The binder covers a patch formed by a helix and neighbouring loops on a YbaK/aminoacyl-tRNA synthetase-associated domain-containing protein from the Microgenomates group.

Target sequence: MNPQTIKQYIKNKNLDVEFFEHRDIDALTTNGAVLATGAKPENILKVLLFIDNGGNKAIAVIQGSRKVDTKKIPGLKKPDLASPDQVKKFLNGQIGGLAPIALPDGIKKIIDKGILELDFVYGSGGSRYTSIKLNPKIILEQPNCMIMDIAKE

Starting binder, a 66-residue minibinder: SSIFSEDDEFSEEEYKEMEKIIRKFFKKNGLSEAAFDFLMEKIKKNASNFSEAVELFQKFRKAVKQ

Computed backbone of the complex, before any changes:
Amino acid sequence: MNPQTIKQYIKNKNLDVEFFEHRDIDALTTNGAVLATGAKPENILKVLLFIDNGGNKAIAVIQGSRKVDTKKIPGLKKPDLASPDQVKKFLNGQIGGLAPIALPDGIKKIIDKGILELDFVYGSGGSRYTSIKLNPKIILEQPNCMIMDIAKE
Amino acid sequence: SSIFSEDDEFSEEEYKEMEKIIRKFFKKNGLSEAAFDFLMEKIKKNASNFSEAVELFQKFRKAVKQ
Repeated sequence: MNPQTIKQYIKNKNLDVEFFEHRDIDALTTNGAVLATGAKPENILKVLLFIDNGGNKAIAVIQGSRKVDTKKIPGLKKPDLASPDQVKKFLNGQIGGLAPIALPDGIKKIIDKGILELDFVYGSGGSRYTSIKLNPKIILEQPNCMIMDIAKE
Repeated sequence: SSIFSEDDEFSEEEYKEMEKIIRKFFKKNGLSEAAFDFLMEKIKKNASNFSEAVELFQKFRKAVKQ
């Protein structure tokens, strides 16, 4: 996944998604993304890969203002956040550069229900220096999506 | 004294992270250290929380990008 694959995905599916570049601001963290976009943390998405010891995988999508409760991720036993090498290997991406769209069909996507209450959200545009703005329901158009309450209390 | 009042949600950790990111923005855009110090002082003086600091930075960013 990279900025060109995200732009092509948006074009091919004719999605109502704004793509923009912020080469002078690294959006690795939620606060970096806030500075890059001007959005509030609750409107910033994190896209996180989790892997357990059995090699089972899930992609969690949650607001930057929240944290994933890994005990709520279905089908994984004591999962860990993927390493940079695992993110590159399984998603062909980098930490802080994972978009909420154009994700692999074969990996389940666990969408925190809190994001669906928002009119618009911001996510990575396939790098730490690109972003997208979208209605969060567009994320659900991907195969293998599940809506759950996965945030820590 | 803290960077902001105790009623602010603007933590010292948030301020330091923001400062680091804005400093990189200045370097990448060839802006002077004096201009950086001016913006950071303006944020420190006029922003009550992180959201207000972001607004001040966005106004500055638009002004220099045109």

All structures and binding changes here are computed, with none measured in the lab. Residues belong to the binder unless marked as the target's.

## Round 1

E14D shortens an acidic side chain in helix 1. The starting design has no reliable pose, so E14 has no assignable contacts. Would adopting this variant improve predicted binding?

Prediction: Yes, greatly, and it becomes the current lead. D14 hydrogen-bonds to target N31, suggesting that the shorter side chain places its carboxylate well for that amide.

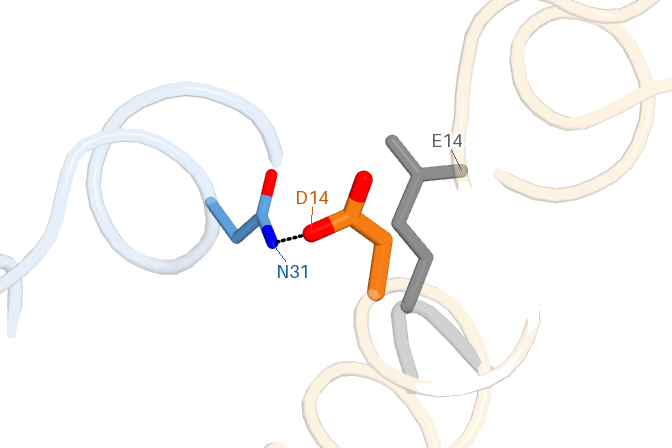
E14D beside target N31, with the old side chain gray, the new one orange and target residues blue. Here and below, any dashes link polar atoms that lie close in one sampled model; the text goes by what most predictions agree on, which may be fewer bonds.

## Round 2

A35E adds a charge in helix 2, where A35 makes no consistent target contact. Would it tighten or loosen the modelled grip?

Prediction: Loosen it, so the edit is dropped. E35 makes no consistent contact either, leaving the loss unexplained.

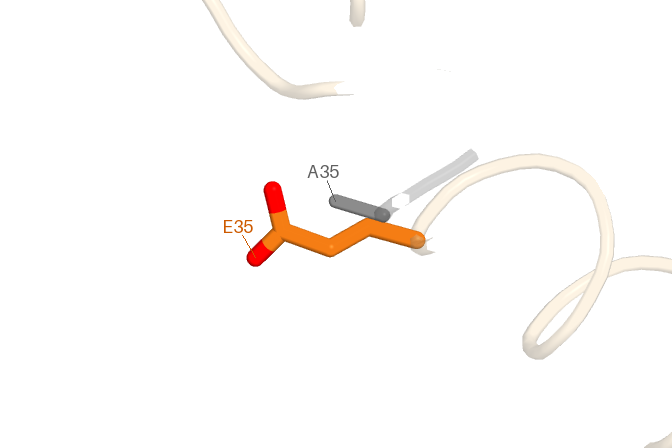
A35E, with no target residue near enough to draw.

## Round 3

E17M replaces a helix 1 glutamate that hydrogen-bonds to and rests against target T29 and N31. Claim: the variant is predicted to bind better than the current lead. Agree or disagree?

Prediction: Disagree; it binds far worse and has no reliable pose. Methionine probably cannot replace the carboxylate's hydrogen bonds to these polar partners.

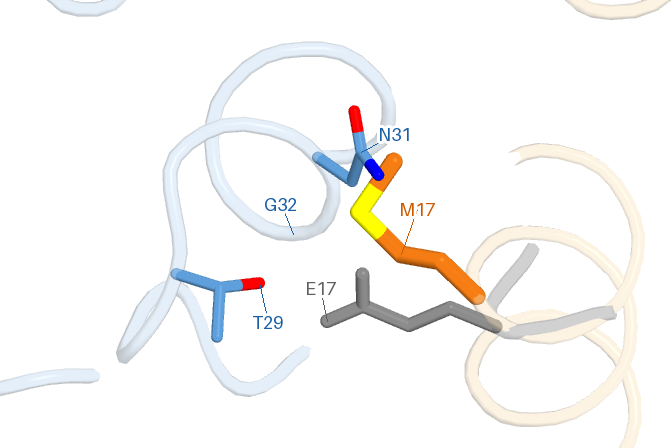
E17M overlaid on the earlier pose, near target T29, N31 and G32.

## Round 4

K24E reverses a charge in helix 1, where K24 has no lasting target contact. Is predicted binding increased, decreased or unchanged?

Prediction: Increased, and the edit is kept. E24 only grazes target D24, itself acidic, so the contacts do not explain the gain.

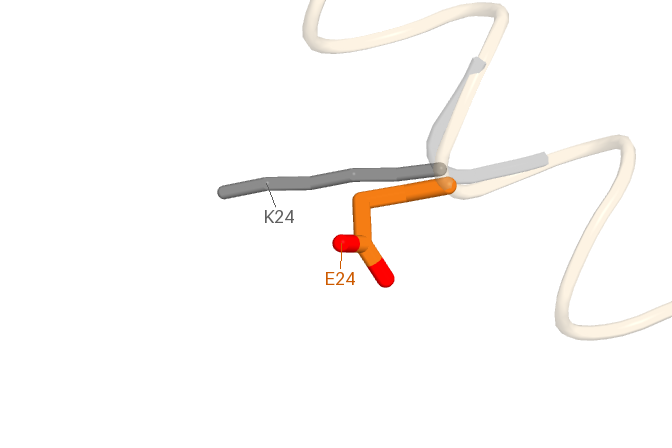
K24E, with no target residue in range.

## Round 5

S2R, in a loop, comes with Y15F and K20D in helix 1. None of the old residues consistently touches the target. Quick check: gain, loss or wash?

Prediction: Gain, and all three carry forward. The pose shifts, but the new residues make no consistent contacts, and no single edit can be credited.

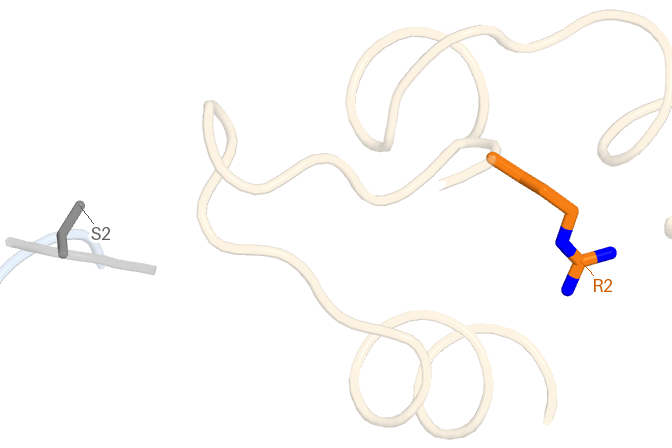
S2R, with the old binder overlaid on the new pose and no target residue in range.

## Round 6

N29F in helix 1 joins V54Y and F57W in helix 3. N29 hydrogen-bonds to target D24, V54 meets target V34, and F57 lies against target I25 and L35. Would this variant improve on the current lead?

Prediction: No, it is a large setback. F29 rests against target D24 without the hydrogen bond, Y54 meets target L35 and G38, and W57 keeps its partners while adding a hydrogen bond to target L35's backbone.

The pose shifts, bringing D14, M18 and I22 new contacts but costing K28, F50 and Q58 some of theirs. The added bulk may displace the binder.

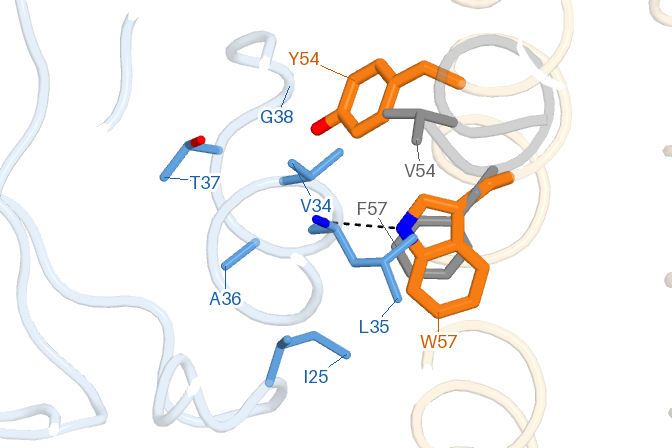
V54Y and F57W near target I25, V34, L35 and G38.

## Round 7

F57L removes the helix 3 ring that lies against target I25 and L35. Would the modelled grip tighten or loosen?

Prediction: Loosen sharply, with no dependable pose. Leucine is also hydrophobic, so the ring's size and flat shape probably matter.

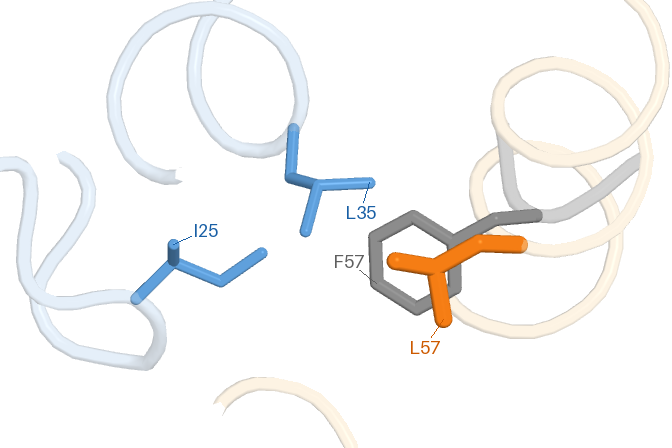
F57L beside target I25 and L35.

## Round 8

F10I, M18N and R61V come together. F10, in a loop, has no consistent contact, while M18 in helix 1 touches target L35. R61 in helix 3 leans on target I25 and hydrogen-bonds to the backbone of target L35 and A36. Claim: predicted binding improves. Agree or disagree?

Prediction: Disagree; it is far worse, with no trustworthy pose. Losing arginine's hydrogen bonds or methionine's nonpolar contact could each contribute.

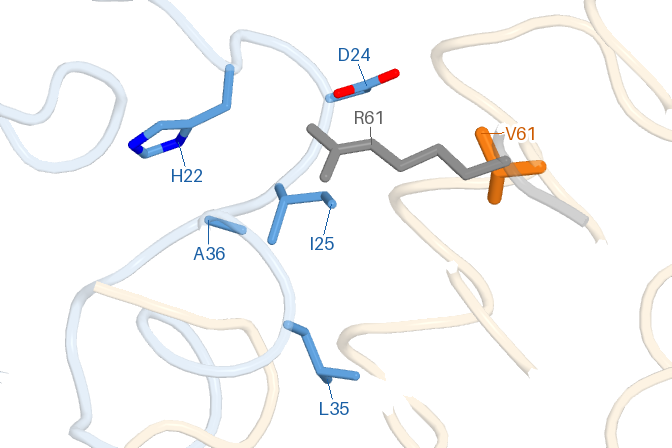
R61V overlaid on the earlier pose, near target I25, L35 and A36.

## Round 9

F50Q puts an amide in place of a helix 3 ring touching target N31 and V34. Is predicted binding increased, decreased or unchanged?

Prediction: Greatly increased, making this the current lead. Q50 hydrogen-bonds to target N31, while I22 gains contact with target L35 and V54 with target G38. An amide likely suits asparagine better than a nonpolar ring does, and may let the helices settle closer.

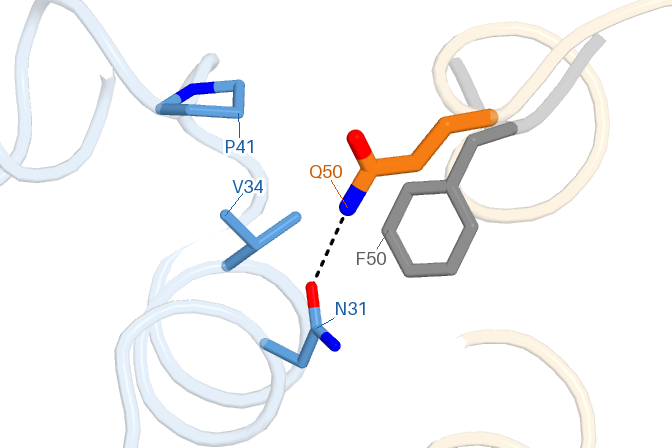
F50Q near target N31, V34 and P41.

## Round 10

M18I and I22L alter two helix 1 residues touching target L35, while K42Y alters a helix 2 residue with no consistent contact. Gain, loss or wash?

Prediction: A large loss. L22 keeps its partner and Y42 finds none, but I18 moves from target L35 to target N31. E17 loses its packing against that asparagine, although R61 gains a salt bridge to target D24. Branched isoleucine may fit poorly at 18, but no edit is isolated.

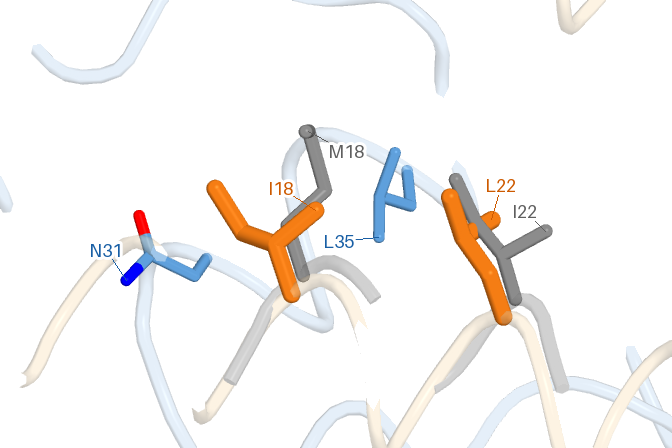
M18I and I22L near target N31 and L35.

## Round 11

E17Q neutralizes the helix 1 glutamate that hydrogen-bonds to and rests against target T29 and N31. Would this swap improve predicted binding?

Prediction: No, it is a setback. Q17 keeps both hydrogen bonds but packs against target T29 alone. Since methionine fares worse still, polarity appears to matter here, with the charged carboxylate fitting best.

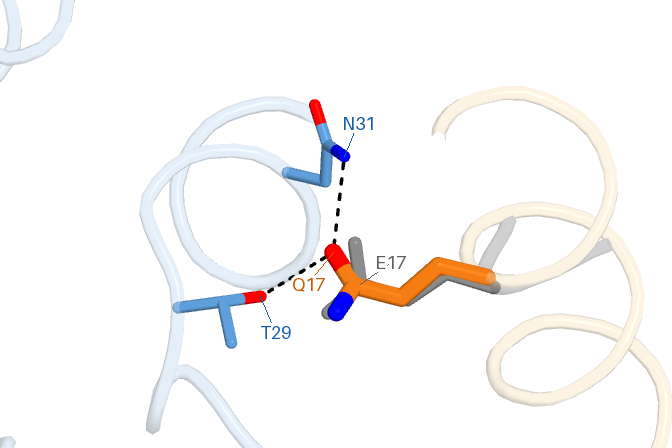
E17Q beside target T29 and N31.

## Round 12

E24Q neutralizes the helix 1 glutamate that grazes target D24. Would the modelled grip tighten or loosen?

Prediction: Neither, likely, so the current lead stays. Q24 brushes the same residue, suggesting that negative charge is not needed here.

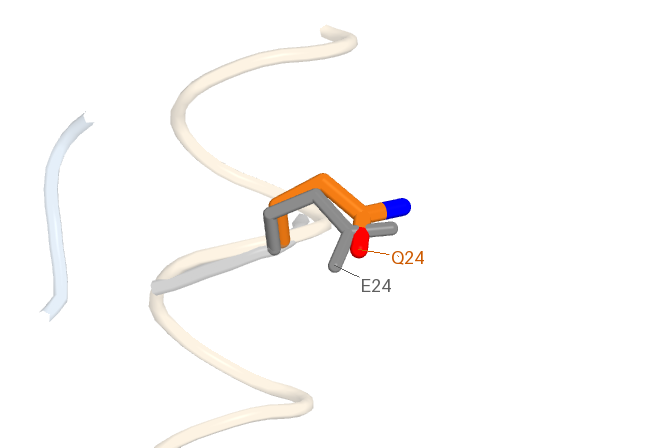
E24Q, with no target residue close enough to show.

## Round 13

I21P and I22L change helix 1 residues lying against target L35, and S51I changes a helix 3 serine that brushes target K40. Claim: this variant is the better predicted binder. Agree or disagree?

Prediction: Disagree; it is much worse and lacks a reliable pose. Proline, which disrupts a helix's backbone hydrogen bonds, is a plausible but unproven cause.

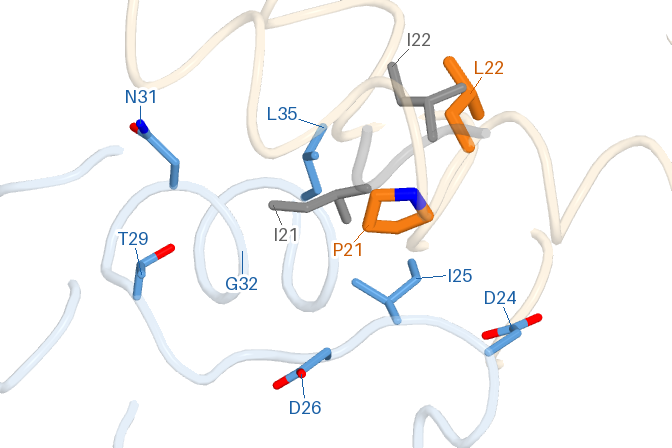
I21P and I22L overlaid on the earlier pose, near target I25, N31 and L35.

## Round 14

I21D in helix 1 joins F57N and K65Q in helix 3. I21 touches target L35, F57 touches target I25 and L35, and K65 forms a salt bridge with target D24. Is predicted binding increased, decreased or unchanged?

Prediction: Greatly decreased, with no dependable pose. Placing polar groups against a hydrophobic patch and removing a charge pair may both hurt.

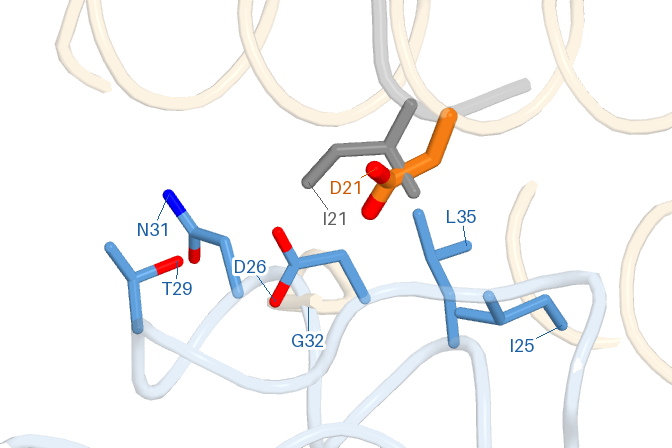
I21D overlaid on the earlier pose, near target I25, T29 and L35.

## Round 15

E24N puts a shorter, neutral residue at the helix 1 position that grazes target D24. Gain, loss or wash?

Prediction: Wash, and E24 stays. N24 has no consistent contact, so that light touch seems dispensable.

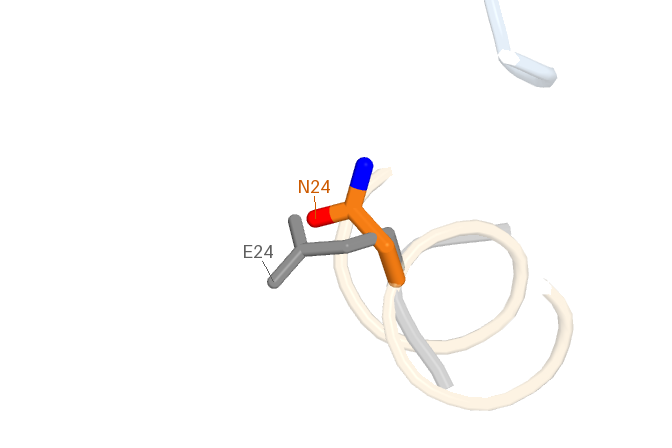
E24N, with no target residue in range.

## Round 16

I22L in helix 1 accompanies F57A and K65R in helix 3. I22 meets target L35, F57 covers target I25 and L35, and K65 pairs with target D24. Would this variant improve on the current lead?

Prediction: No, it is a large setback, with no trustworthy pose. Losing the ring could suffice, given round 7, though the other edits may contribute.

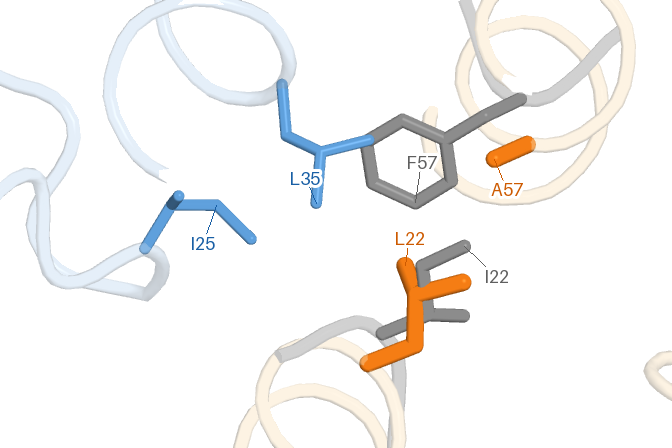
F57A and I22L near target I25 and L35.

## Round 17

V54Y enlarges the helix 3 valine nestled against target V34 and G38. Would the modelled grip tighten or loosen?

Prediction: Loosen it greatly, leaving no reliable pose. Valine sits close to the target's backbone at the glycine, where tyrosine probably lacks room.

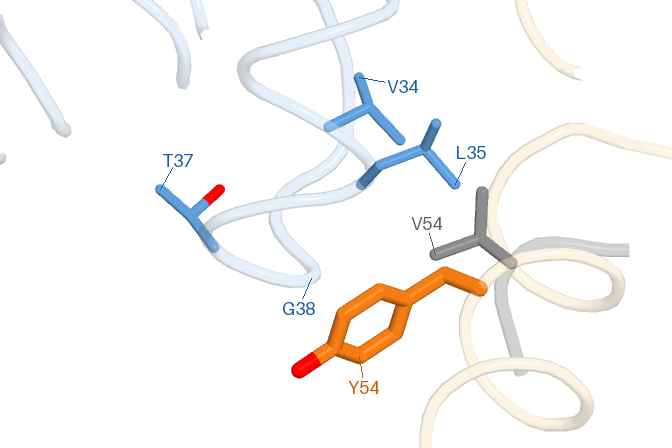
V54Y near target V34, L35, T37 and G38.

## Round 18

M18L and E24D in helix 1 join V54L in helix 3. M18 touches target L35, E24 grazes target D24, and V54 meets target V34 and G38. Claim: predicted binding improves. Agree or disagree?

Prediction: Disagree; it is far worse, with no dependable pose. Crowding at 54 would fit the tyrosine result, but the edits cannot be separated.

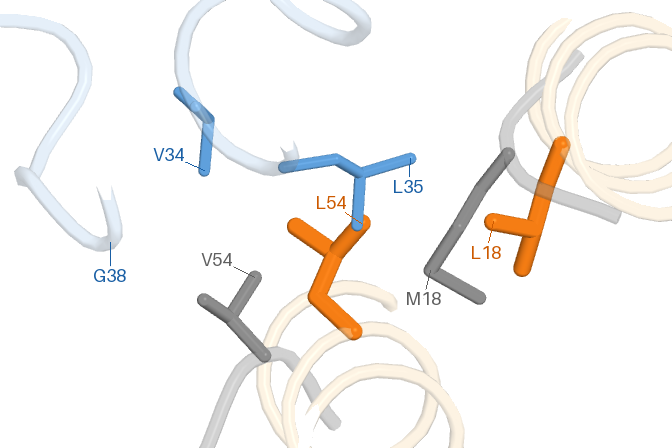
V54L and M18L near target V34, L35 and G38.

## What the target wants

The best design is the round 9 variant, carrying S2R, E14D, Y15F, K20D, K24E and F50Q. It has a confidently modelled interface and is predicted to bind far better than the start.

Final sequence: SRIFSEDDEFSEEDFKEMEDIIREFFKKNGLSEAAFDFLMEKIKKNASNQSEAVELFQKFRKAVKQ

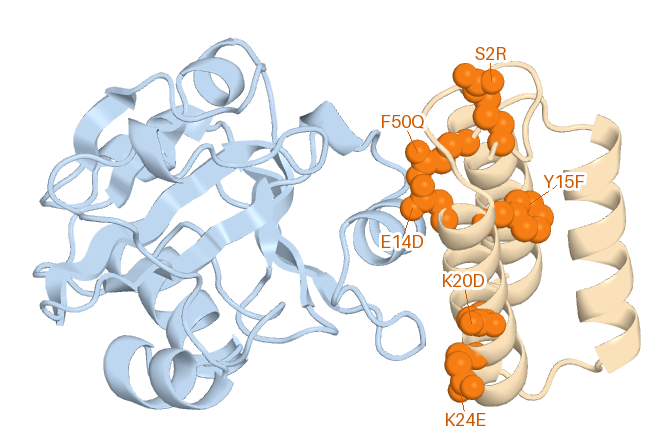
The final complex, with the target pale blue, the binder pale orange and side chains changed from the start as orange spheres.

The predictions favor hydrogen-bonding side chains around target N31: aspartate at 14, glutamine at 50 and glutamate at 17, which also reaches target T29. Beside them, they favor hydrophobic cover for target I25 and L35 from M18, I21, I22, F25 and F57, with a compact valine at 54 against target V34 and G38.

Around the edge of the model, Q58 and R61 hydrogen-bond to the target's backbone, while K28, N29 and K65 engage target D24. None of these is tested alone. Position 24 does about equally well with glutamate, glutamine or asparagine.

The predictions argue against replacing E17, shrinking F57, enlarging V54 or putting glutamate at 35. Proline or aspartate at 21 also looks risky, though both appear only alongside other edits.